Replacements in an antibody Fv against N-acetylmuramoyl-L-alanine amidase

Target, N-acetylmuramoyl-L-alanine amidase: MRPIKELIWHCTATPEGREVSVATIRQWHKERGWSDIGYHKVVHLDGTVEDGRPEATVGAHTSGHNTGTIGYVYVGGCDAKMNPKDTRTDAQKKAMLALTRQAIAKYGLKKVSGHNQYAAKACPSFDVRKDPIGNLV

Starting Fv, with VH and VL each numbered sequentially: VH: QVQLVQSGAEVKKPGSSVKVSCKASGYTFTSYAYEWVRQAPGQGLEWMGIIMPIINLTDYNQRFKGRVTITADESTSTAYMELSSLRSEDTAVYYCARSEPLSPDWLDLWGQGTLVTVSS VL: DIVMTQTPLSLSVTPGQPASISCRSSQSLLYGEYANVLHWYLQKPGQSPQLLIYEVSKRFSGVPDRFSGSGSGTDFTLKISRVEAEDVGVYYCMQGLQLPPTFGQGTKLEIK

Here is the predicted structure of the unmutated complex.
């Protein structure tokens, strides 16, 4: 079992209200040359959680920070005009909080962060450091 | 017209602070991120930090270790960078530039630069 | 931090002749949804930097087609097919993949 000490949150950078399947994300990543979806879990608009890449396997979600981490993604992150927006539904916020607590307990995480702490981009379209999920550890 | 206009040159003493403004015009201010890059005389470019007003996000180059504060005022379409505890090594031209928050960080519009001179 | 290394640091070119500038990164810039996050800027004498090429090979609006970019992974090249007097200045590569974004040292292009 690889050591996991950090959870990094992402968004799909897709318009508010538009659902995206795990199969679609996997296809997008394969078209970019990856062998599999880079995220470990996907949180859908209704709060439903699907598995992506197995958590025992190193992900492909945050350059320079894939080793020792897991990457979870929520569907959304943009408004209809493709501007960054925190589009998390109430169901997604609830699911993301529960998933974060579960991951902390399962792996003994030392840190919960957002992609924008490691790259100059909007993803996950909110500041995890200012959100409840970023302050559980 | 689409532009970033910065405040004028400043001469500062060591130990003081400077705050440079960067006013955007000709487009929606909150649709972009604003990044600060400095250039010491005869030297290359050094990234200082970023603000994304639309999601209220800031990040800094850790080499400045708390000396840099970047803010934005949406009502005036202006970004600010404040550098404290100035030293002679901080003498440089300070640029603001914009990037699209969903894109991989190319700086497609730059301000004219602000010379900050730190001397006794 | 990702270190960006440019060669040569200085280049003197006869007008109408080609020029080539190399940029090497300390880590691969090929990653995820943004493949090869490498950009090129020109700083003309007395001016701010301006974007020339983004994402390795895409010319920014208004940039003449004599400018082209290529490369992948860690090795990248900017080419000018026929250098003109207006092309003088310092050329910088930049990685935008990881914080902090970092620039190469610059390549000064002059007309001889």
């Amino acid at each position: 079992m690889r050591p996991i000490k950090e959870l990094i949150w992402h968004c799909t950078a897709t318009p508010e209200g538009r659902e995206v399947s795990v199969a679609t994300i996997r296809q997008w990543h394969k078209e970019r040359g990856w062998s599999d979806i880079g995220y470990h879990k996907v949180v859908h608009l209704d709060g439903t959680v699907e598995d992506g890449r197995p958590e025992a396997t190193v992900g492909a979600h945050t350059s320079g920070h894939n080793t020792g981490t897991i990457g979870y993604v929520y569907v959304g992150g943009c408004d209809a005009k493709m501007n960054p927006k925190d589009t998390r539904t109430d169901a997604q916020k609830k699911a993301m909080l529960a998933l974060t607590r579960q991951a902390i307990a399962k792996y003994g995480l030392k840190k919960v962060s957002g992609h924008n702490q490691y790259a100059a981009k909007a993803c996950p379209s909110f500041d995890v450091r200012k959100d409840p999920i970023g302050n559980l550890v | 017209q689409v532009q970033l206009v910065q405040s004028g040159a400043e001469v500062k003493k060591p130990g003081s602070s400077v705050k440079v403004s960067c006013k955007a015009s000709g487009y929606t201010f909150t649709s972009y991120a604003y990044e600060w890059v400095r250039q010491a005389p005869g030297q290359g470019l050094e990234w200082m930090g970023i603000i994304m007003p639309i999601i209220n996000l800031t990040d800094y180059n850790q080499r400045f270790k708390g000396r840099v504060t970047i803010t934005a005022d949406e009502s005036t379409s202006t970004a600010y960078m404040e550098l404290s505890s100035l030293r002679s090594e901080d003498t440089a031209v300070y640029y603001c530039a914009r990037s699209e928050p969903l894109s991989p960080d190319w700086l497609d519009l730059w301000g004219q630069g602000t010379l900050v001179t730190v001397s006794s | 931090d990702i270190v960006m290394t440019q060669t040569p640091l200085s280049l003197s070119v006869t007008p109408g002749q080609p020029a080539s500038i190399s940029c090497r990164s300390s880590q691969s810039l090929l990653y995820g949804e943004y493949a090869n996050v490498l950009h090129w800027y020109l700083q003309k004498p007395g001016q701010s930097p301006q974007l020339l090429i983004y994402e390795v090979s895409k010319r920014f609006s208004g940039v003449p087609d004599r400018f082209s970019g290529s490369g992948s992974g860690t090795d990248f090249t900017l080419k000018i097919s026929r250098v003109e007097a207006e092309d003088v200045g310092v050329y910088y590569c930049m990685q935008g993949l990881q914080l902090p974004p970092t620039f190469g040292q610059g390549t000064k292009l002059e007309i001889k």

All structures and outcomes here were computed predictions, not measurements, and real binding may differ.

The first variant carried VL G32E and E33D. Gly32 had grazed target Arg32 and Trp34, while Glu33 had made a backbone hydrogen bond to Arg32 and a salt bridge with target Lys121. Predicted affinity was about the same, so the starting design remained the current lead. VL Glu32 packed against Trp34 and hydrogen-bonded to it through its own backbone, but the shorter Asp33 lost the bonds of Glu33. Gain and loss may have cancelled.

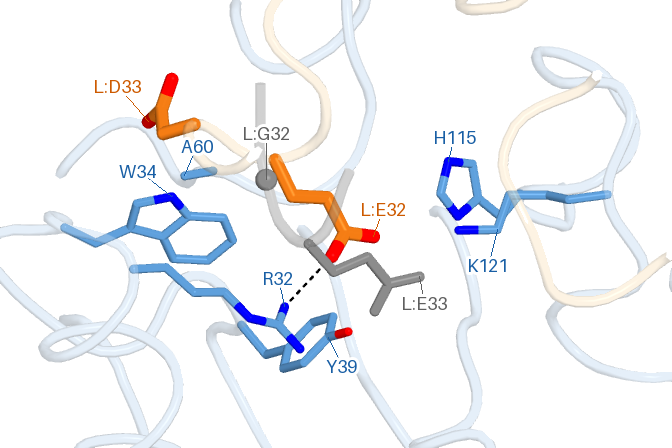
VL G32E and E33D near target Arg32, Trp34 and Lys121, with old side chains gray, new ones orange and target residues blue. Each close-up shows one of several predicted models, with close polar atoms joined by dashes; the text counts only contacts that most of the models share.

Next came VH D105W with VL Y31V and Q98I. Asp105 had rested on target Ala120, and Tyr31 and Gln98 had hydrogen-bonded to target Asn66 and Ser63, respectively. Predicted affinity fell sharply. The Fv could not be placed reliably, so its new contacts were unknown. Removing hydrogen-bonding groups or adding tryptophan's bulk could have been responsible.

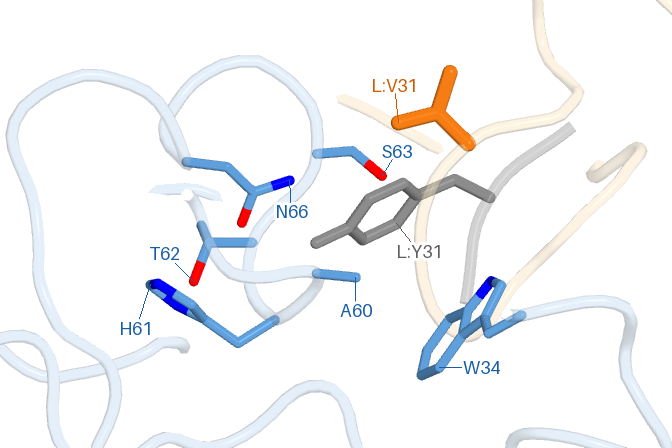
VL Y31V near target Ser63 and Asn66.

VH L102D was combined with VL Y31R and L99Y. Leu102 had lain against target Cys78, Met82 and Pro84, Tyr31 against Asn66, and Leu99 along Tyr118, Ala119 and Ala120. Predicted affinity was far lower, and no dependable binding geometry emerged. A carboxylate on a nonpolar patch was one plausible cost, though it could not be separated from the others.

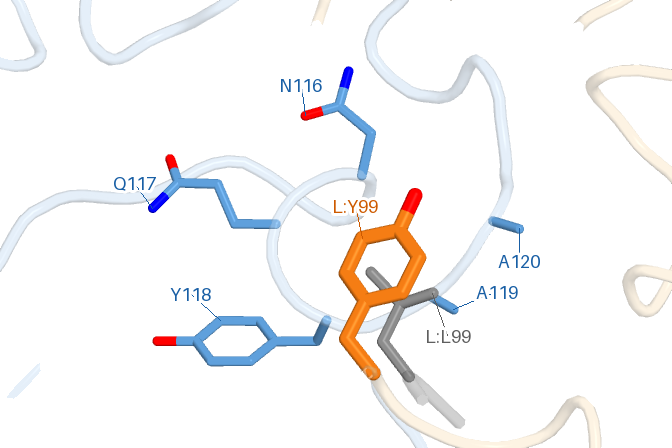
VL L99Y beside target Tyr118, Ala119 and Ala120.

VH M52R and L102R replaced the methionine touching target Lys121 and Ala122 and the leucine on the Cys78 patch. A large fall in predicted affinity followed. The modelled pose was uncertain, but positive charge may have suited neither the neighborhood of Lys121 nor the nonpolar patch.

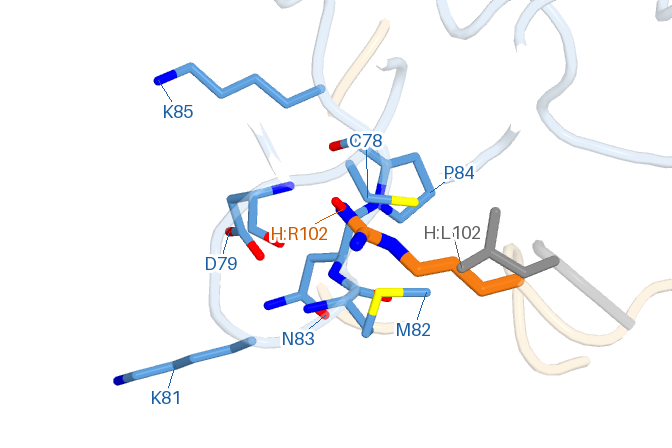
VH L102R, overlaid on the current lead's pose, near target Cys78, Met82 and Pro84.

VH L57K was paired with VL E33G. Leu57 had contacted target Asn116 and Asp127, and Glu33 had bonded to target Arg32 and Lys121. Predicted affinity fell steeply, with no trustworthy pose to explain it. Glycine could not have kept the salt bridge, and lysine may have been unwelcome near target Arg129.

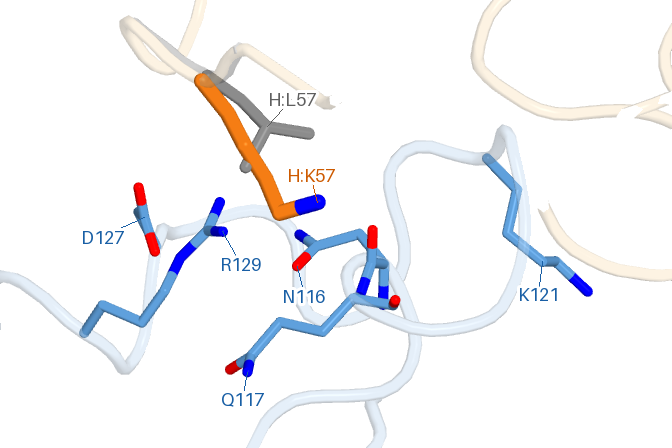
VH L57K, overlaid on the current lead's pose, near target Asn116, Asp127 and Arg129.

Another variant joined VH M52F to VL Y34G. Both old residues had leaned on target Lys121, and Met52 on Ala122 as well. Predicted affinity rose, and this became the current lead. Phe52 kept the methionine's contacts, while Gly34 only brushed target Arg32. Elsewhere, VH Ser31 gained a hydrogen bond to target Asn83, VH Asn56 lost its bond to target Lys130, and VH Leu102 left Pro84. The rigid ring may have packed better, or glycine may have freed the VL loop to settle differently.

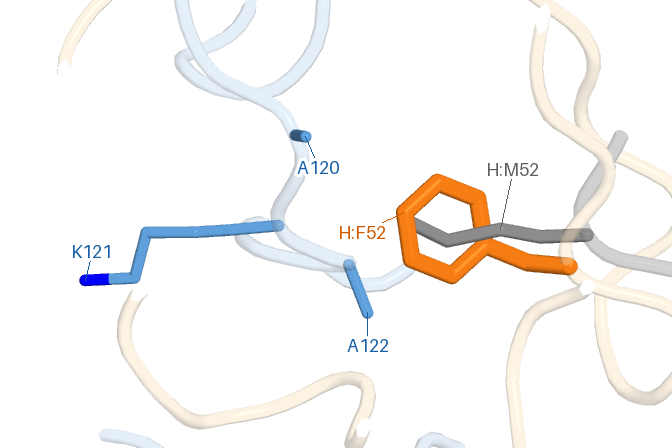
VH M52F beside target Ala120, Lys121 and Ala122.

On that background came VH L102Y and VL L99S. Leu102 had touched target Cys78 and Met82, and Leu99 had covered target Tyr118 through Ala120. Predicted affinity was lower. Tyr102 nevertheless reached further, hydrogen-bonding to target Ser125 and the Gly77 backbone, although it left Met82. Ser99 kept the backbone bond to Tyr118 but lost Ala120, and VH Ile55 lost target Ala122. The forfeited nonpolar packing may have outweighed the new bonds.

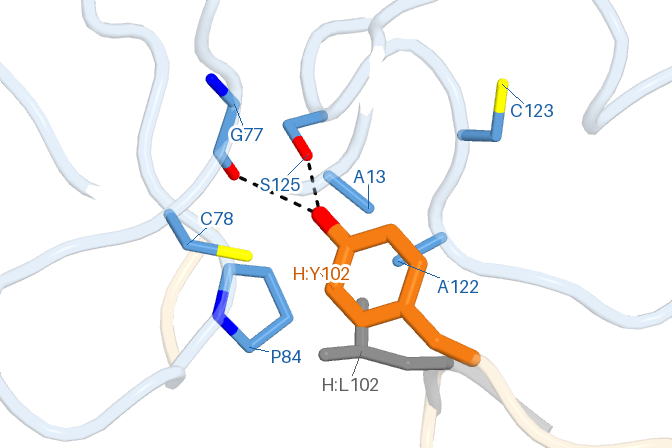
VH L102Y among target Gly77, Cys78, Pro84 and Ser125.

VH S31D and L57V were tried with VL L97D. Ser31 had hydrogen-bonded to target Asn83, Leu57 had touched target Asn116 and Asp127, and Leu97 had sat against target Ser63. Predicted affinity was higher, and all three entered the current lead. VH Asp31 kept the Asn83 bond, Val57 added contact with target Phe126, and VL Asp97 hydrogen-bonded to Ser63 as VL Gln98 ceased to. A polar partner plausibly suited that hydroxyl better than leucine, but no replacement was tested alone.

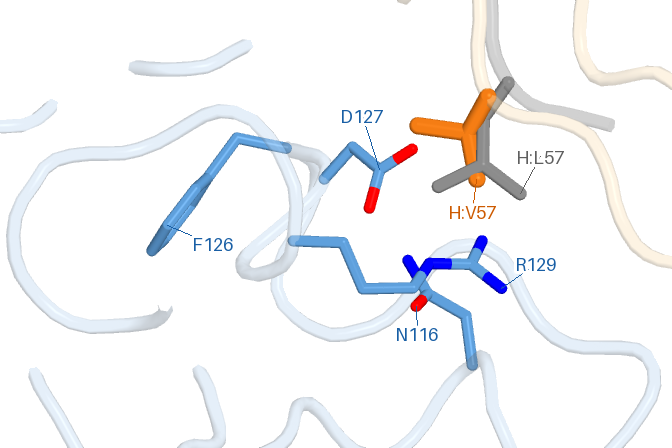
VH L57V near target Asn116, Phe126 and Asp127.

VH V57K followed, together with VL Y31F and E33F. Val57 had packed against target Asn116, Phe126 and Asp127. By then Tyr31 only skimmed target Ser63, and Glu33 target Arg32 and Trp34. This variant had much lower predicted affinity and no reliable placement. As lysine at VH 57 had now twice accompanied a large fall, it was a reasonable suspect, but both variants had also removed VL Glu33.

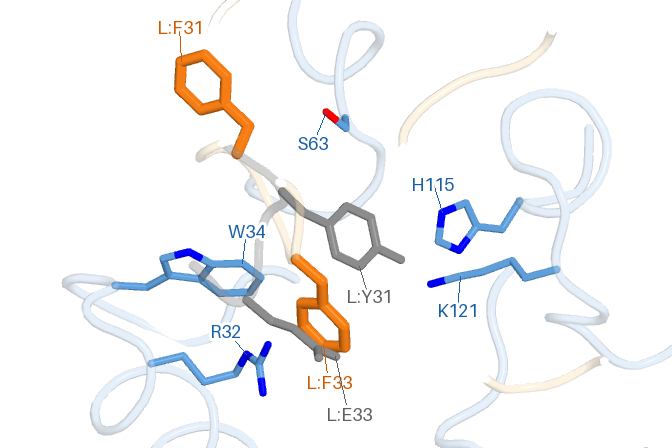
VL Y31F and E33F near target Arg32, Trp34, Ser63 and Lys121.

VH F52P and VL Y31L replaced the ring lying on target Lys121 and Ala122 and the tyrosine at the edge of Ser63. Predicted affinity fell a long way. The Leu31 backbone hydrogen-bonded to Ser63, but Pro52 held no consistent contact. Proline probably lacked the necessary reach and may have distorted its loop.

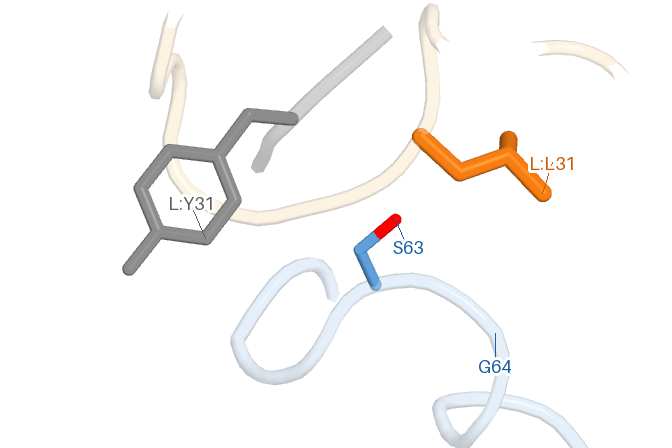
VL Y31L near target Ser63 and Gly64, with the current lead overlaid on the variant's pose.

VL G32E and E33D were then repeated in the current lead, where both old residues lightly touched target Trp34, and Glu33 also Arg32. Predicted affinity hardly moved, and the pair was not kept. Both new residues lay against Trp34 without forming a salt bridge, which suggested that this packing alone added little.

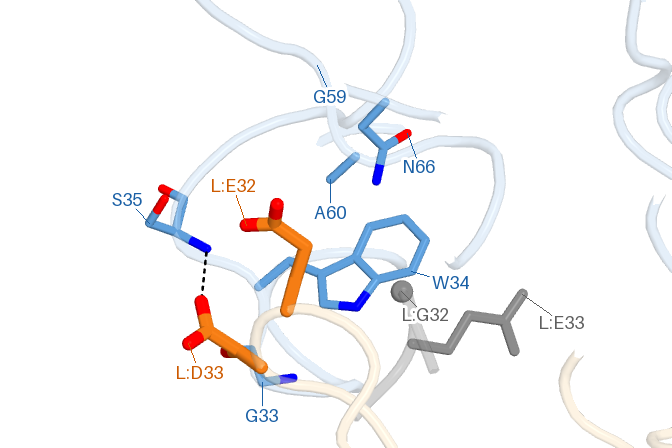
VL G32E and E33D near target Trp34, with the current lead overlaid on the variant's pose.

VL G32E was next paired with VL Y31D. Tyr31 and Gly32 had made only glancing contact with target Ser63 and Trp34, respectively. Predicted affinity rose, making this the current lead. Both new carboxylates formed salt bridges with target Lys121. Glu32 also packed against target His61 and His115, hydrogen-bonded to His115 and the Ser63 backbone, and used its own backbone to bond to target Arg32 and Trp34. Since G32E had brought no gain alongside E33D, its fit probably depended on placing aspartate at VL 31, retaining Glu33, or both.

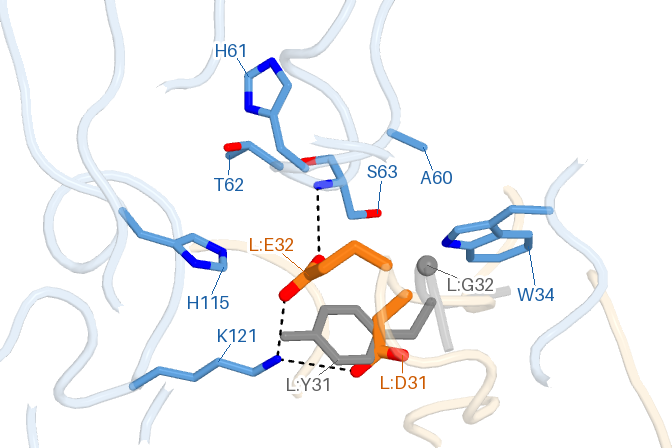
VL Y31D and G32E near target His61, Ser63, His115 and Lys121.

VL E32D and L99R shortened that glutamate and replaced the leucine on target Tyr118 through Ala120. The result was far lower predicted affinity. Asp32 kept target Arg32, His61 and Lys121 but lost His115, Ser63 and Trp34. Arg99 gained hydrogen bonds to the backbones of target Asn116 and Ala119, yet both it and VH Ile50 lost Ala120. The acid's shorter reach, the lost packing, or both probably contributed.

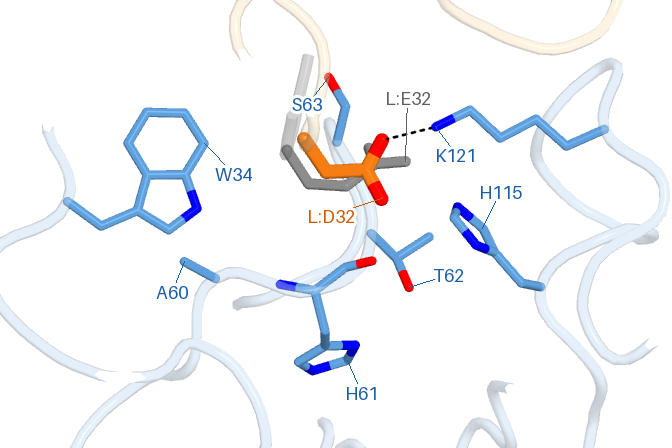
VL E32D near target His61, His115 and Lys121.

VH D31T and F52P altered the aspartate bonded to target Asn83 and the ring that now spanned target Ala120, Lys121 and Ala122. Predicted affinity fell heavily. Thr31 scarcely reached Asn83, and Pro52 again had no lasting contact. VH Val57 lost target Asn116, while VH Leu102 regained Pro84 and VL Leu99 added Gln117. Proline was the likelier cause, given the earlier fall, although it was never isolated.

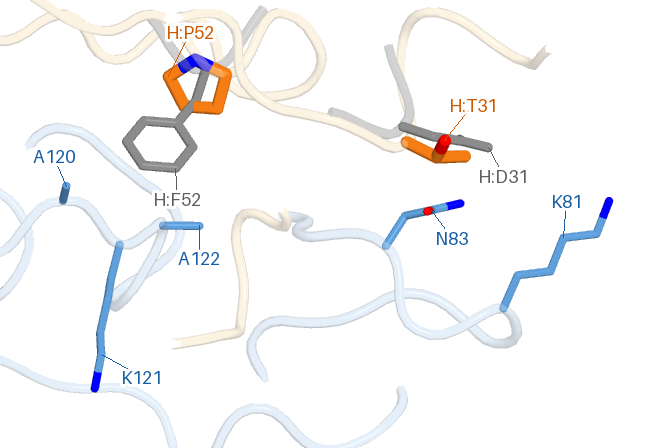
VH D31T and F52P near target Asn83, Ala120, Lys121 and Ala122.

The best design carried VH S31D, M52F and L57V with VL Y31D, G32E, Y34G and L97D. Its predicted affinity was far higher than that of the starting Fv, and its interface was modelled with confidence.

Final sequence: VH: QVQLVQSGAEVKKPGSSVKVSCKASGYTFTDYAYEWVRQAPGQGLEWMGIIFPIINVTDYNQRFKGRVTITADESTSTAYMELSSLRSEDTAVYYCARSEPLSPDWLDLWGQGTLVTVSS VL: DIVMTQTPLSLSVTPGQPASISCRSSQSLLDEEGANVLHWYLQKPGQSPQLLIYEVSKRFSGVPDRFSGSGSGTDFTLKISRVEAEDVGVYYCMQGDQLPPTFGQGTKLEIK

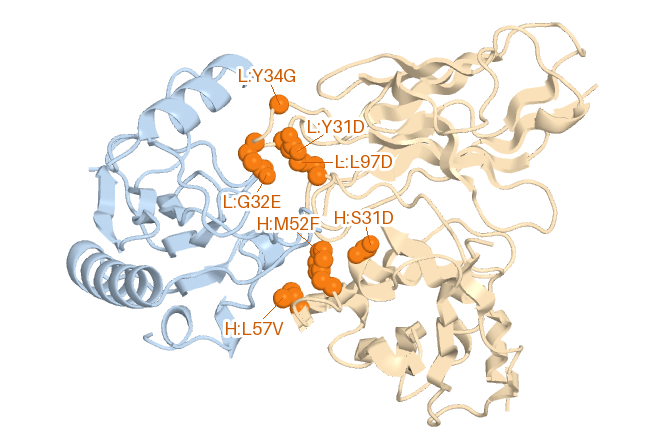
The final complex, with the target pale blue, the Fv pale orange and side chains that differ from the start as orange spheres.

Overall, the predictions favored acidic residues at VL 31, 32 and 33 around target Lys121, with glutamate at 32 long enough to reach His115. They also favored nonpolar cover over target Tyr118 to Ala122 from VL Leu99 and VH Ile50, Phe52 and Ile55, flanked by VH Ile54 and Pro101 on Pro84, Leu102 on Cys78 and Met82, and a compact Val57 by Asn116. Aspartates served the polar sites: VH 31 at target Asn83, VH 59 at Arg129 and VL 97 at Ser63. They disfavored variants with proline or arginine at VH 52, lysine at VH 57, charge at VH 102, or tyrosine, serine or arginine at VL 99, though each came with other replacements. New hydrogen bonds did not raise predicted affinity when packing on target Ala120 was lost.